Engineer: The target is an acyl-CoA thioester hydrolase from Deinococcus: MSVSIQTTIRVRYAETDMMGVVHHATYPVWFEVGRTDLMRELGLPYTEIEARGYYLMLSGLNVEYRRAARYDDELTVTTQISAIRSRTVTFIYQVLRGEELVATGETRHITTDKQYRPARMPEDVLKALGG

The starting design is an 82-residue minibinder: NNLKRRARKQVKRLDRLRKRLLKAMKKHGASNKKLQELYFQYNSLLEKLYNVIDDGNTTEEEVKKIEKEVDEFEKELRKFDN

Here is the predicted structure of the unmutated complex.
Amino acid sequence: MSVSIQTTIRVRYAETDMMGVVHHATYPVWFEVGRTDLMRELGLPYTEIEARGYYLMLSGLNVEYRRAARYDDELTVTTQISAIRSRTVTFIYQVLRGEELVATGETRHITTDKQYRPARMPEDVLKALGG
Amino acid sequence: NNLKRRARKQVKRLDRLRKRLLKAMKKHGASNKKLQELYFQYNSLLEKLYNVIDDGNTTEEEVKKIEKEVDEFEKELRKFDN
Repeated sequence: MSVSIQTTIRVRYAETDMMGVVHHATYPVWFEVGRTDLMRELGLPYTEIEARGYYLMLSGLNVEYRRAARYDDELTVTTQISAIRSRTVTFIYQVLRGEELVATGETRHITTDKQYRPARMPEDVLKALGG
Repeated sequence: NNLKRRARKQVKRLDRLRKRLLKAMKKHGASNKKLQELYFQYNSLLEKLYNVIDDGNTTEEEVKKIEKEVDEFEKELRKFDN
């Protein structure tokens, strides 16, 4: 089983629409927070990855909305790596309010060098990610 | 195998097109909506190609679809040529 991390989010007014519901576009931002937290927990903050000469470039995004989230809800974003390959990484997400599933998601990434060419990350990095 | 070789050929093709894309973004601004779409398409196509190269669990039809998508990407990108 890959490592997962939980990130706590409290919904702010700025994140809601006229109907009092969290904007659909907010969820990818929360996914990014969760993904960043997971990488930091693994000892591989994005700043270190980038200092080593690599980018994780978003290549795909999926969000499934199950229930509305509203101002002042306390949500948990559970993030984990579901696949790692030579030049791609996939993260999956669950957004929970207590035990209630609010949304799920997936982000897919191509790993590149600083010239945006696809690049395989160092073996120690791949091992730390579960590859 | 033949499908992996075709995918690697498209990766090389995308490497050449990458240079044109970056040049176009520098010239026309990274905020240009069409160029942003092309940038995401470039990343998406690379992902698809590396799935073929790494997995081998793909079909002739999927590789043909990817090849066509690279063709369309190049066609749209060339509209920014001077």

How does it sit?

Analyst: All structures and binding effects here are predicted, not measured. The binder's second helix lies across the target's strands, with Y39, N43, L46 and E47 covering target M57, S59, R108 and I110. Its Y42, Y50 and D54 reach the neighbouring loops. From the first helix, D15, R18 and L22 meet the target loop at Q115 to R117.

Engineer: For the first step, how does N51S fare against this baseline?

Analyst: It is predicted to fare worse. N51, on the second helix, only grazes target T88, and serine makes no lasting contact. So small a change does not explain the result.

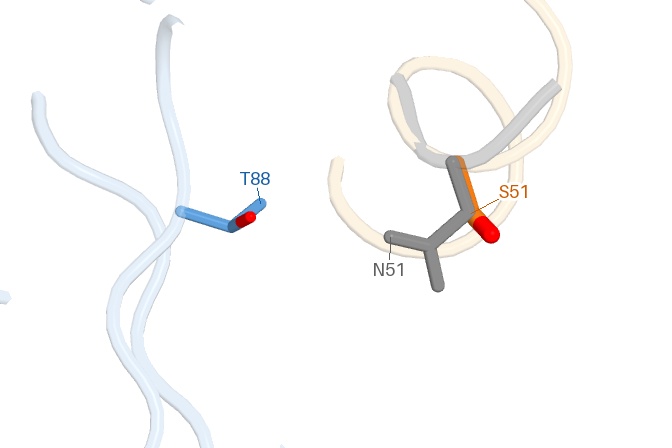
N51S beside target T88, with the old side chain gray, the new one orange and target residues blue. Throughout, dashed lines are the polar contacts of just the one model drawn; a bond that most other predictions lack is treated as absent in the text.

Engineer: Does E47A hurt or help binding?

Analyst: It hurts predicted binding badly. The glutamate hydrogen-bonds to target S59 and forms a salt bridge with target R108, resting against both. Alanine can make neither bond, which may be why no reliable bound arrangement emerges.

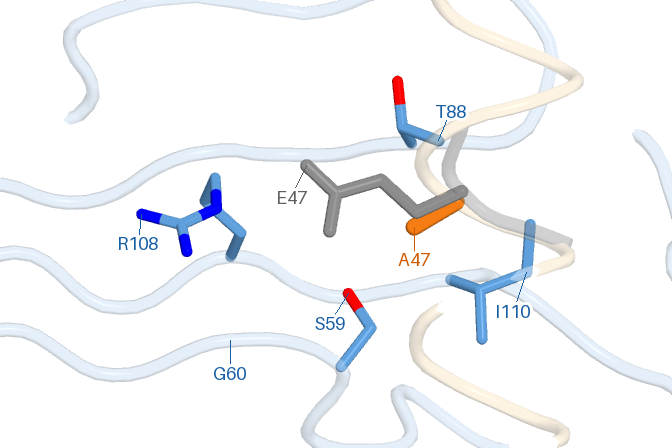
E47A with target S59, R108 and I110.

Engineer: Is Y42F a stronger binder than the baseline?

Analyst: No, it is predicted to be far weaker. Y42, on the second helix, hydrogen-bonds to the backbone of target Y116. Phenylalanine lacks only the hydroxyl, yet the binder's placement becomes uncertain, suggesting that this bond is an anchor.

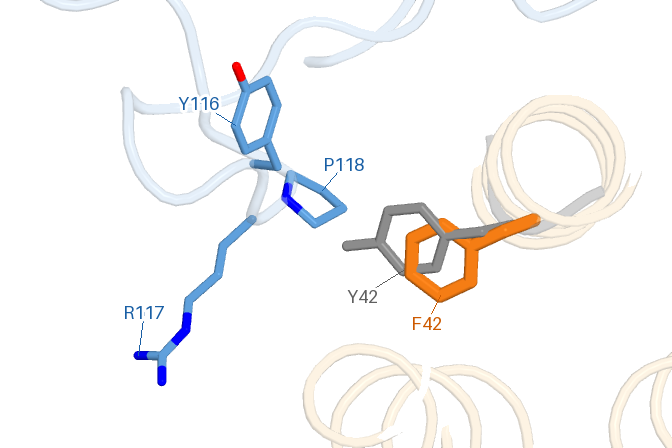
Y42F with target Y116, R117 and P118.

Engineer: How does D54A fare?

Analyst: Far worse, in the prediction. The aspartate hydrogen-bonds to both the backbone and side chain of target S86, probably fastening this end of the second helix. Alanine has no polar group for that job, and its complex cannot be modelled with confidence.

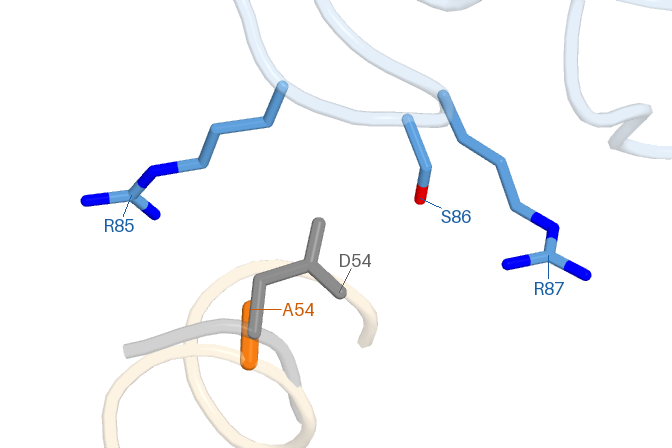
D54A with target R85, S86 and R87.

Engineer: Say whether L46I hurts or helps.

Analyst: It is expected to hurt. The leucine nestles against target I110 and P118, while the isoleucine variant has no dependable placement. Both side chains are hydrophobic, so shape seems to matter: isoleucine branches closer to the backbone.

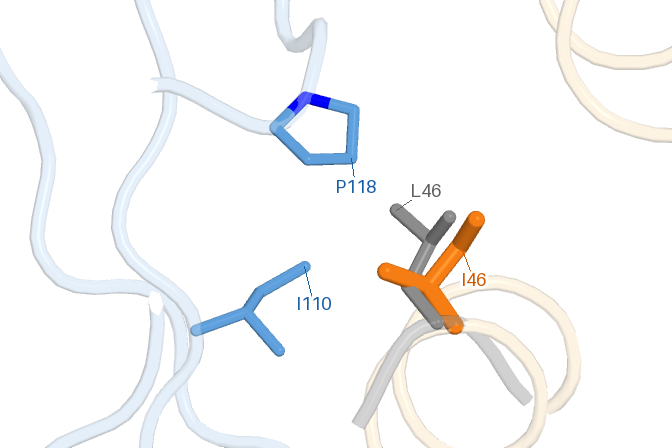
L46I with target I110 and P118.

Engineer: Does E47R make a stronger binder?

Analyst: No, a far weaker one, as modelled. A positive side chain replaces the negative partner of target R108. Repulsion is plausible, though the resulting structure is too uncertain to show it.

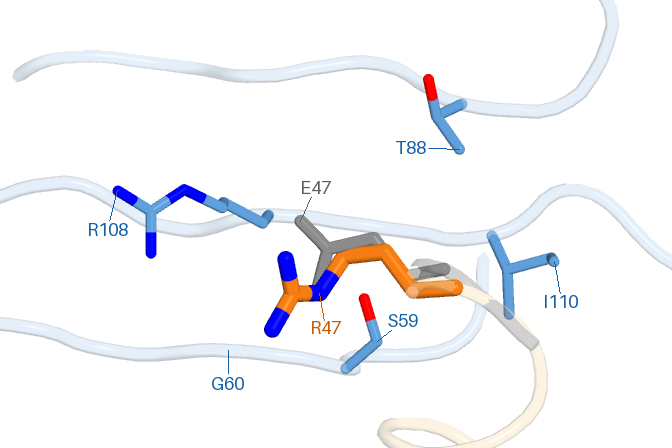
E47R with target S59, R108 and I110.

Engineer: How does N43F compare with the baseline?

Analyst: It is predicted to fare far better, and becomes the baseline. Asparagine lies against target S59 and I110. Phenylalanine keeps those contacts and reaches target M57, T112 and Y116, while binder Y42 now also leans on target Y116. The ring appears to fill a largely hydrophobic patch that the small polar amide leaves partly uncovered.

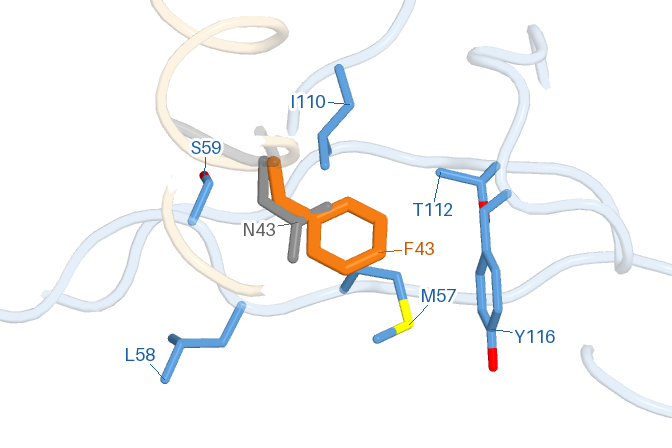
N43F with target M57, S59, I110, T112 and Y116.

Engineer: With F43 in place, does Y50F hurt or help?

Analyst: Neither, by prediction, so Y50 stays. Either ring extends from the second helix to lie against target R87 and P118, which suggests the hydroxyl adds little here.

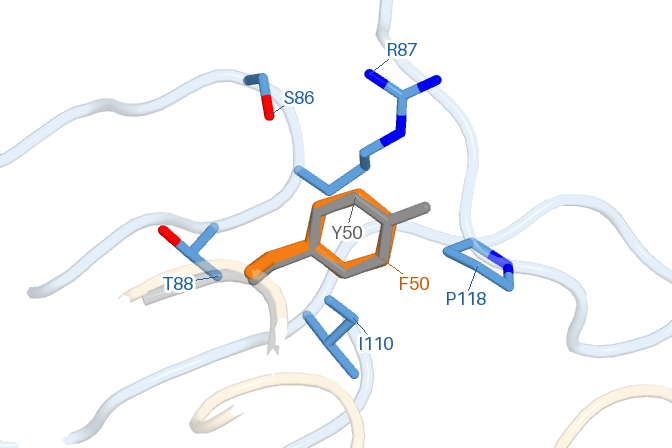
Y50F with target R87, P118 and nearby residues.

Engineer: Is V11R stronger than the baseline?

Analyst: No, its predicted binding is far weaker. V11, on the first helix, just brushes target P118, and arginine finds no stable partner. Binder D54 also loses its contact with target R85 and its bond to the target S86 backbone. The long, charged side chain may disturb how the binder sits.

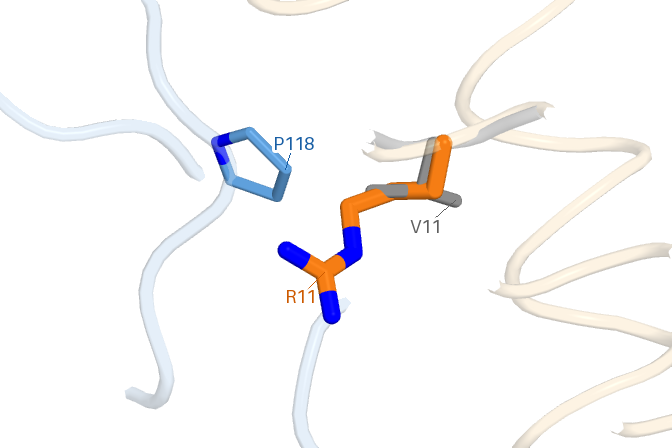
V11R with target P118.

Engineer: How does F43W fare?

Analyst: Far worse, as computed. Tryptophan touches the same target residues as phenylalanine, and binder D54 gains a salt bridge with target R87. But binder Y42 loses its hydrogen bond and packing with target Y116, and binder L46 comes away from target I110. The larger ring probably crowds its neighbours out of position.

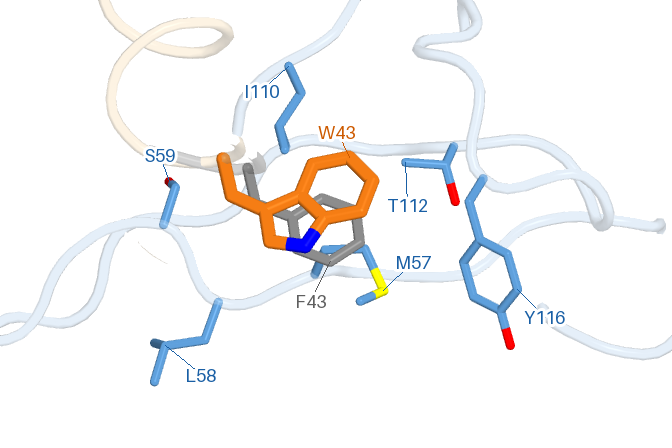
F43W with target M57, S59, I110, T112 and Y116.

Engineer: Does E47N hurt or help?

Analyst: It hurts predicted binding. Asparagine keeps the hydrogen bond to target S59 and adds one to the backbone of target H109, but loses the packing and salt bridge with target R108. Taken with the alanine and arginine results, this suggests that hydrogen bonding only partly replaces glutamate's charge and reach.

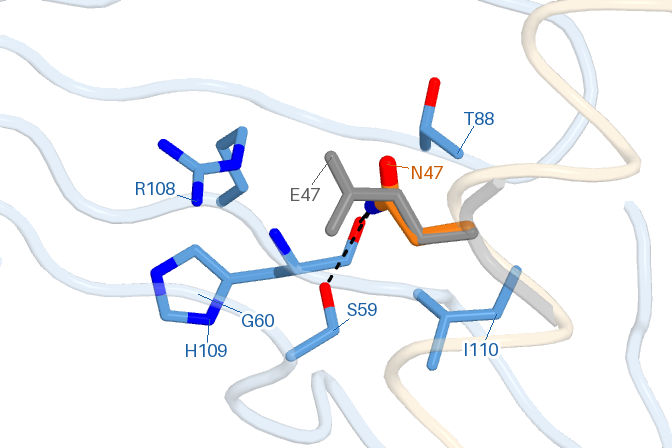
E47N with target S59, R108 and H109.

Engineer: Is R18H a stronger binder?

Analyst: No, it is expected to be far weaker. Histidine retains the hydrogen bond to the backbone of target Q115, but not arginine's packing along target Y116 and R117. Binder L22 and Y42 also stop packing against target Y116. The long side chain seems worth having despite its closeness to the like charge of target R117.

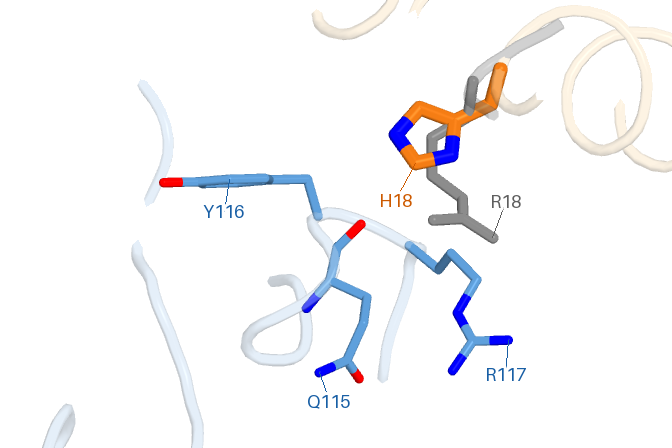
R18H with target Q115, Y116 and R117.

Engineer: How does L46P fare?

Analyst: The prediction is far worse. Proline still touches target P118 but not target I110, and binder Y42 no longer rests on target Y116. Proline is shorter than leucine and cannot donate a backbone hydrogen bond, so it may also distort the helix.

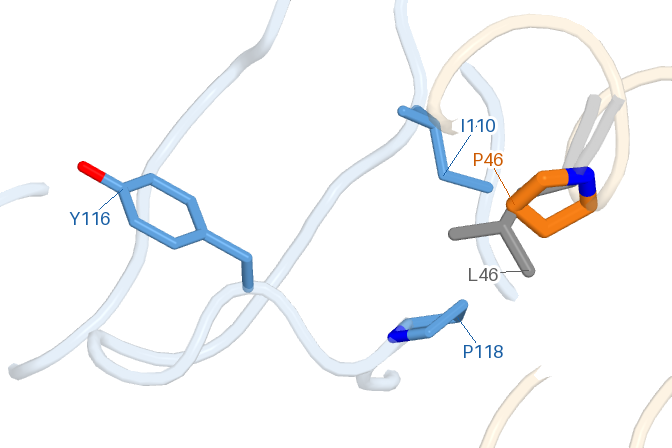
L46P with target I110, Y116 and P118.

Engineer: Say whether D54L hurts or helps.

Analyst: It hurts greatly in the prediction. Like the aspartate in this baseline, leucine lies against target R85, but the hydrogen bonds to target S86 disappear. As with alanine, losing those polar contacts is the likely cost.

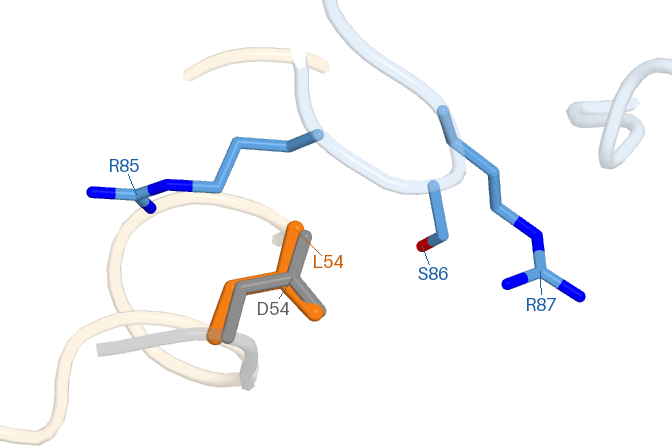
D54L with target R85, S86 and R87.

Engineer: Is Y42K stronger than the baseline?

Analyst: No, it is modelled as far weaker, with no trustworthy bound structure. The tyrosine both presses against target Y116 and bonds to its backbone. Lysine can donate hydrogen bonds, but its flexible chain is presumably a poor substitute for a hydroxyl held on a rigid ring.

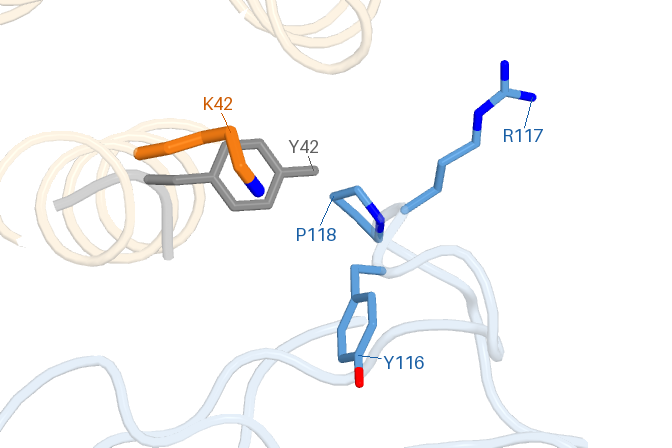
Y42K with target Y116, R117 and P118.

Engineer: How does S44N fare?

Analyst: About equally, as predicted, so S44 stays. This second-helix serine hardly reaches target S59, whereas asparagine hydrogen-bonds to that residue's backbone. The new bond may simply replace bonds to water, with little net gain.

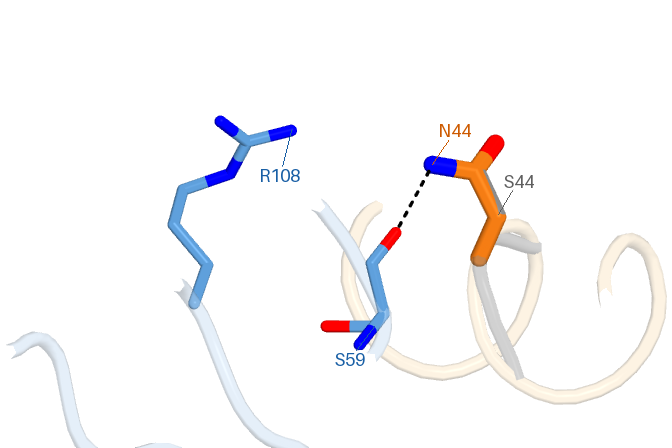
S44N with target S59 and R108.

Engineer: Does N51H hurt or help?

Analyst: Neither, in the prediction, and the baseline stands. Histidine loses the faint contact with target T88, just as serine does. The contacts therefore do not explain why those mutations fare differently.

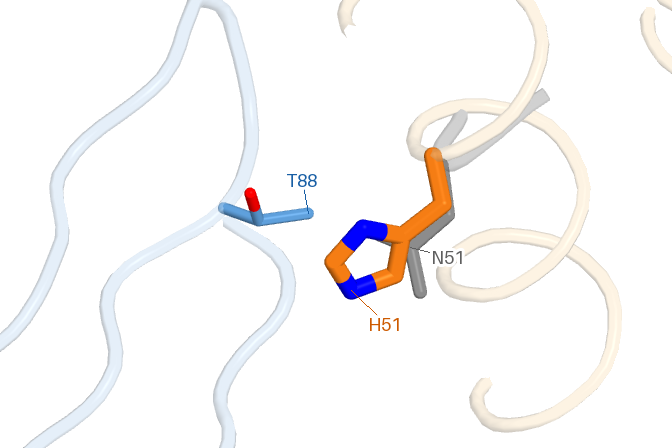
N51H with target T88.

Engineer: Is Y39F a stronger binder?

Analyst: Yes, it is predicted to be stronger, and joins N43F in the baseline. Tyrosine rests on target M57, while phenylalanine touches both M57 and target Y116. Removing the hydroxyl may let the ring settle into the hydrophobic patch that binder F43 also covers.

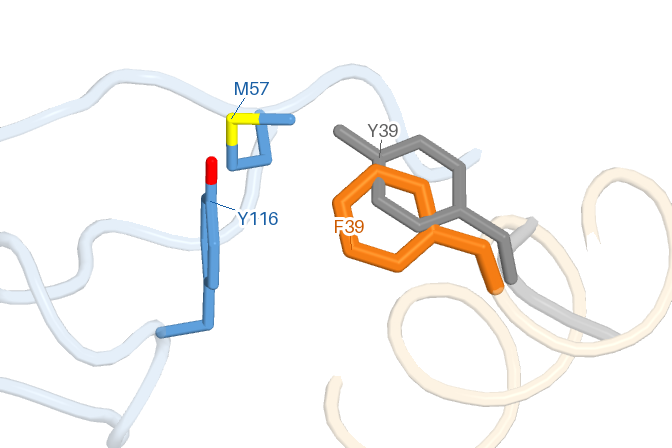
Y39F with target M57 and Y116.

Engineer: How does Y50F fare on this new baseline?

Analyst: About equally in the prediction, so the mutation is not kept. Both rings again contact target R87 and P118. Binder F39 loses touch with target M57 in this step, without an evident cost.

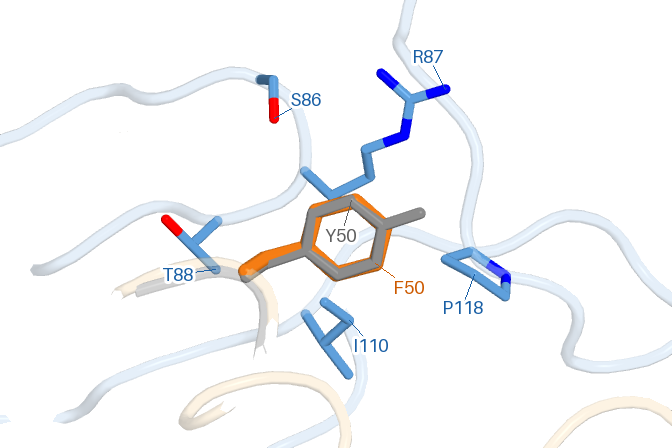
Y50F with target R87, P118 and nearby residues.

Engineer: Which design is best overall?

Analyst: The one carrying Y39F and N43F: NNLKRRARKQVKRLDRLRKRLLKAMKKHGASNKKLQELFFQYFSLLEKLYNVIDDGNTTEEEVKKIEKEVDEFEKELRKFDN

It is predicted to bind far better than the starting design, and its interface is modelled with confidence.

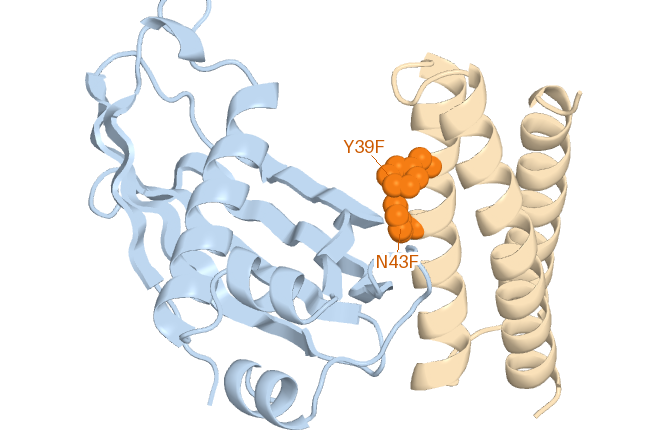
The whole final complex, with the target pale blue, the binder pale orange and the side chains changed by Y39F and N43F as orange spheres.

Engineer: What does this target want from a binder?

Analyst: The predictions favor a closely fitted hydrophobic centre: phenylalanines at binder positions 39 and 43 over target M57 and Y116, and leucine at 46 against target I110 and P118. Around it, they favor binder E47 for target S59 and R108, binder D54 for target S86, and binder Y42 with its hydroxyl on the target Y116 backbone. Binder R18 and L22 cover that same loop, and either tyrosine or phenylalanine serves at binder position 50.

In the binder, they argue against tryptophan at 43, isoleucine or proline at 46, arginine at 11, histidine at 18 and serine at 51. They also disfavor giving up the acids at 47 and 54 or the tyrosine at 42, whose polar contacts appear to hold the hydrophobic centre in place.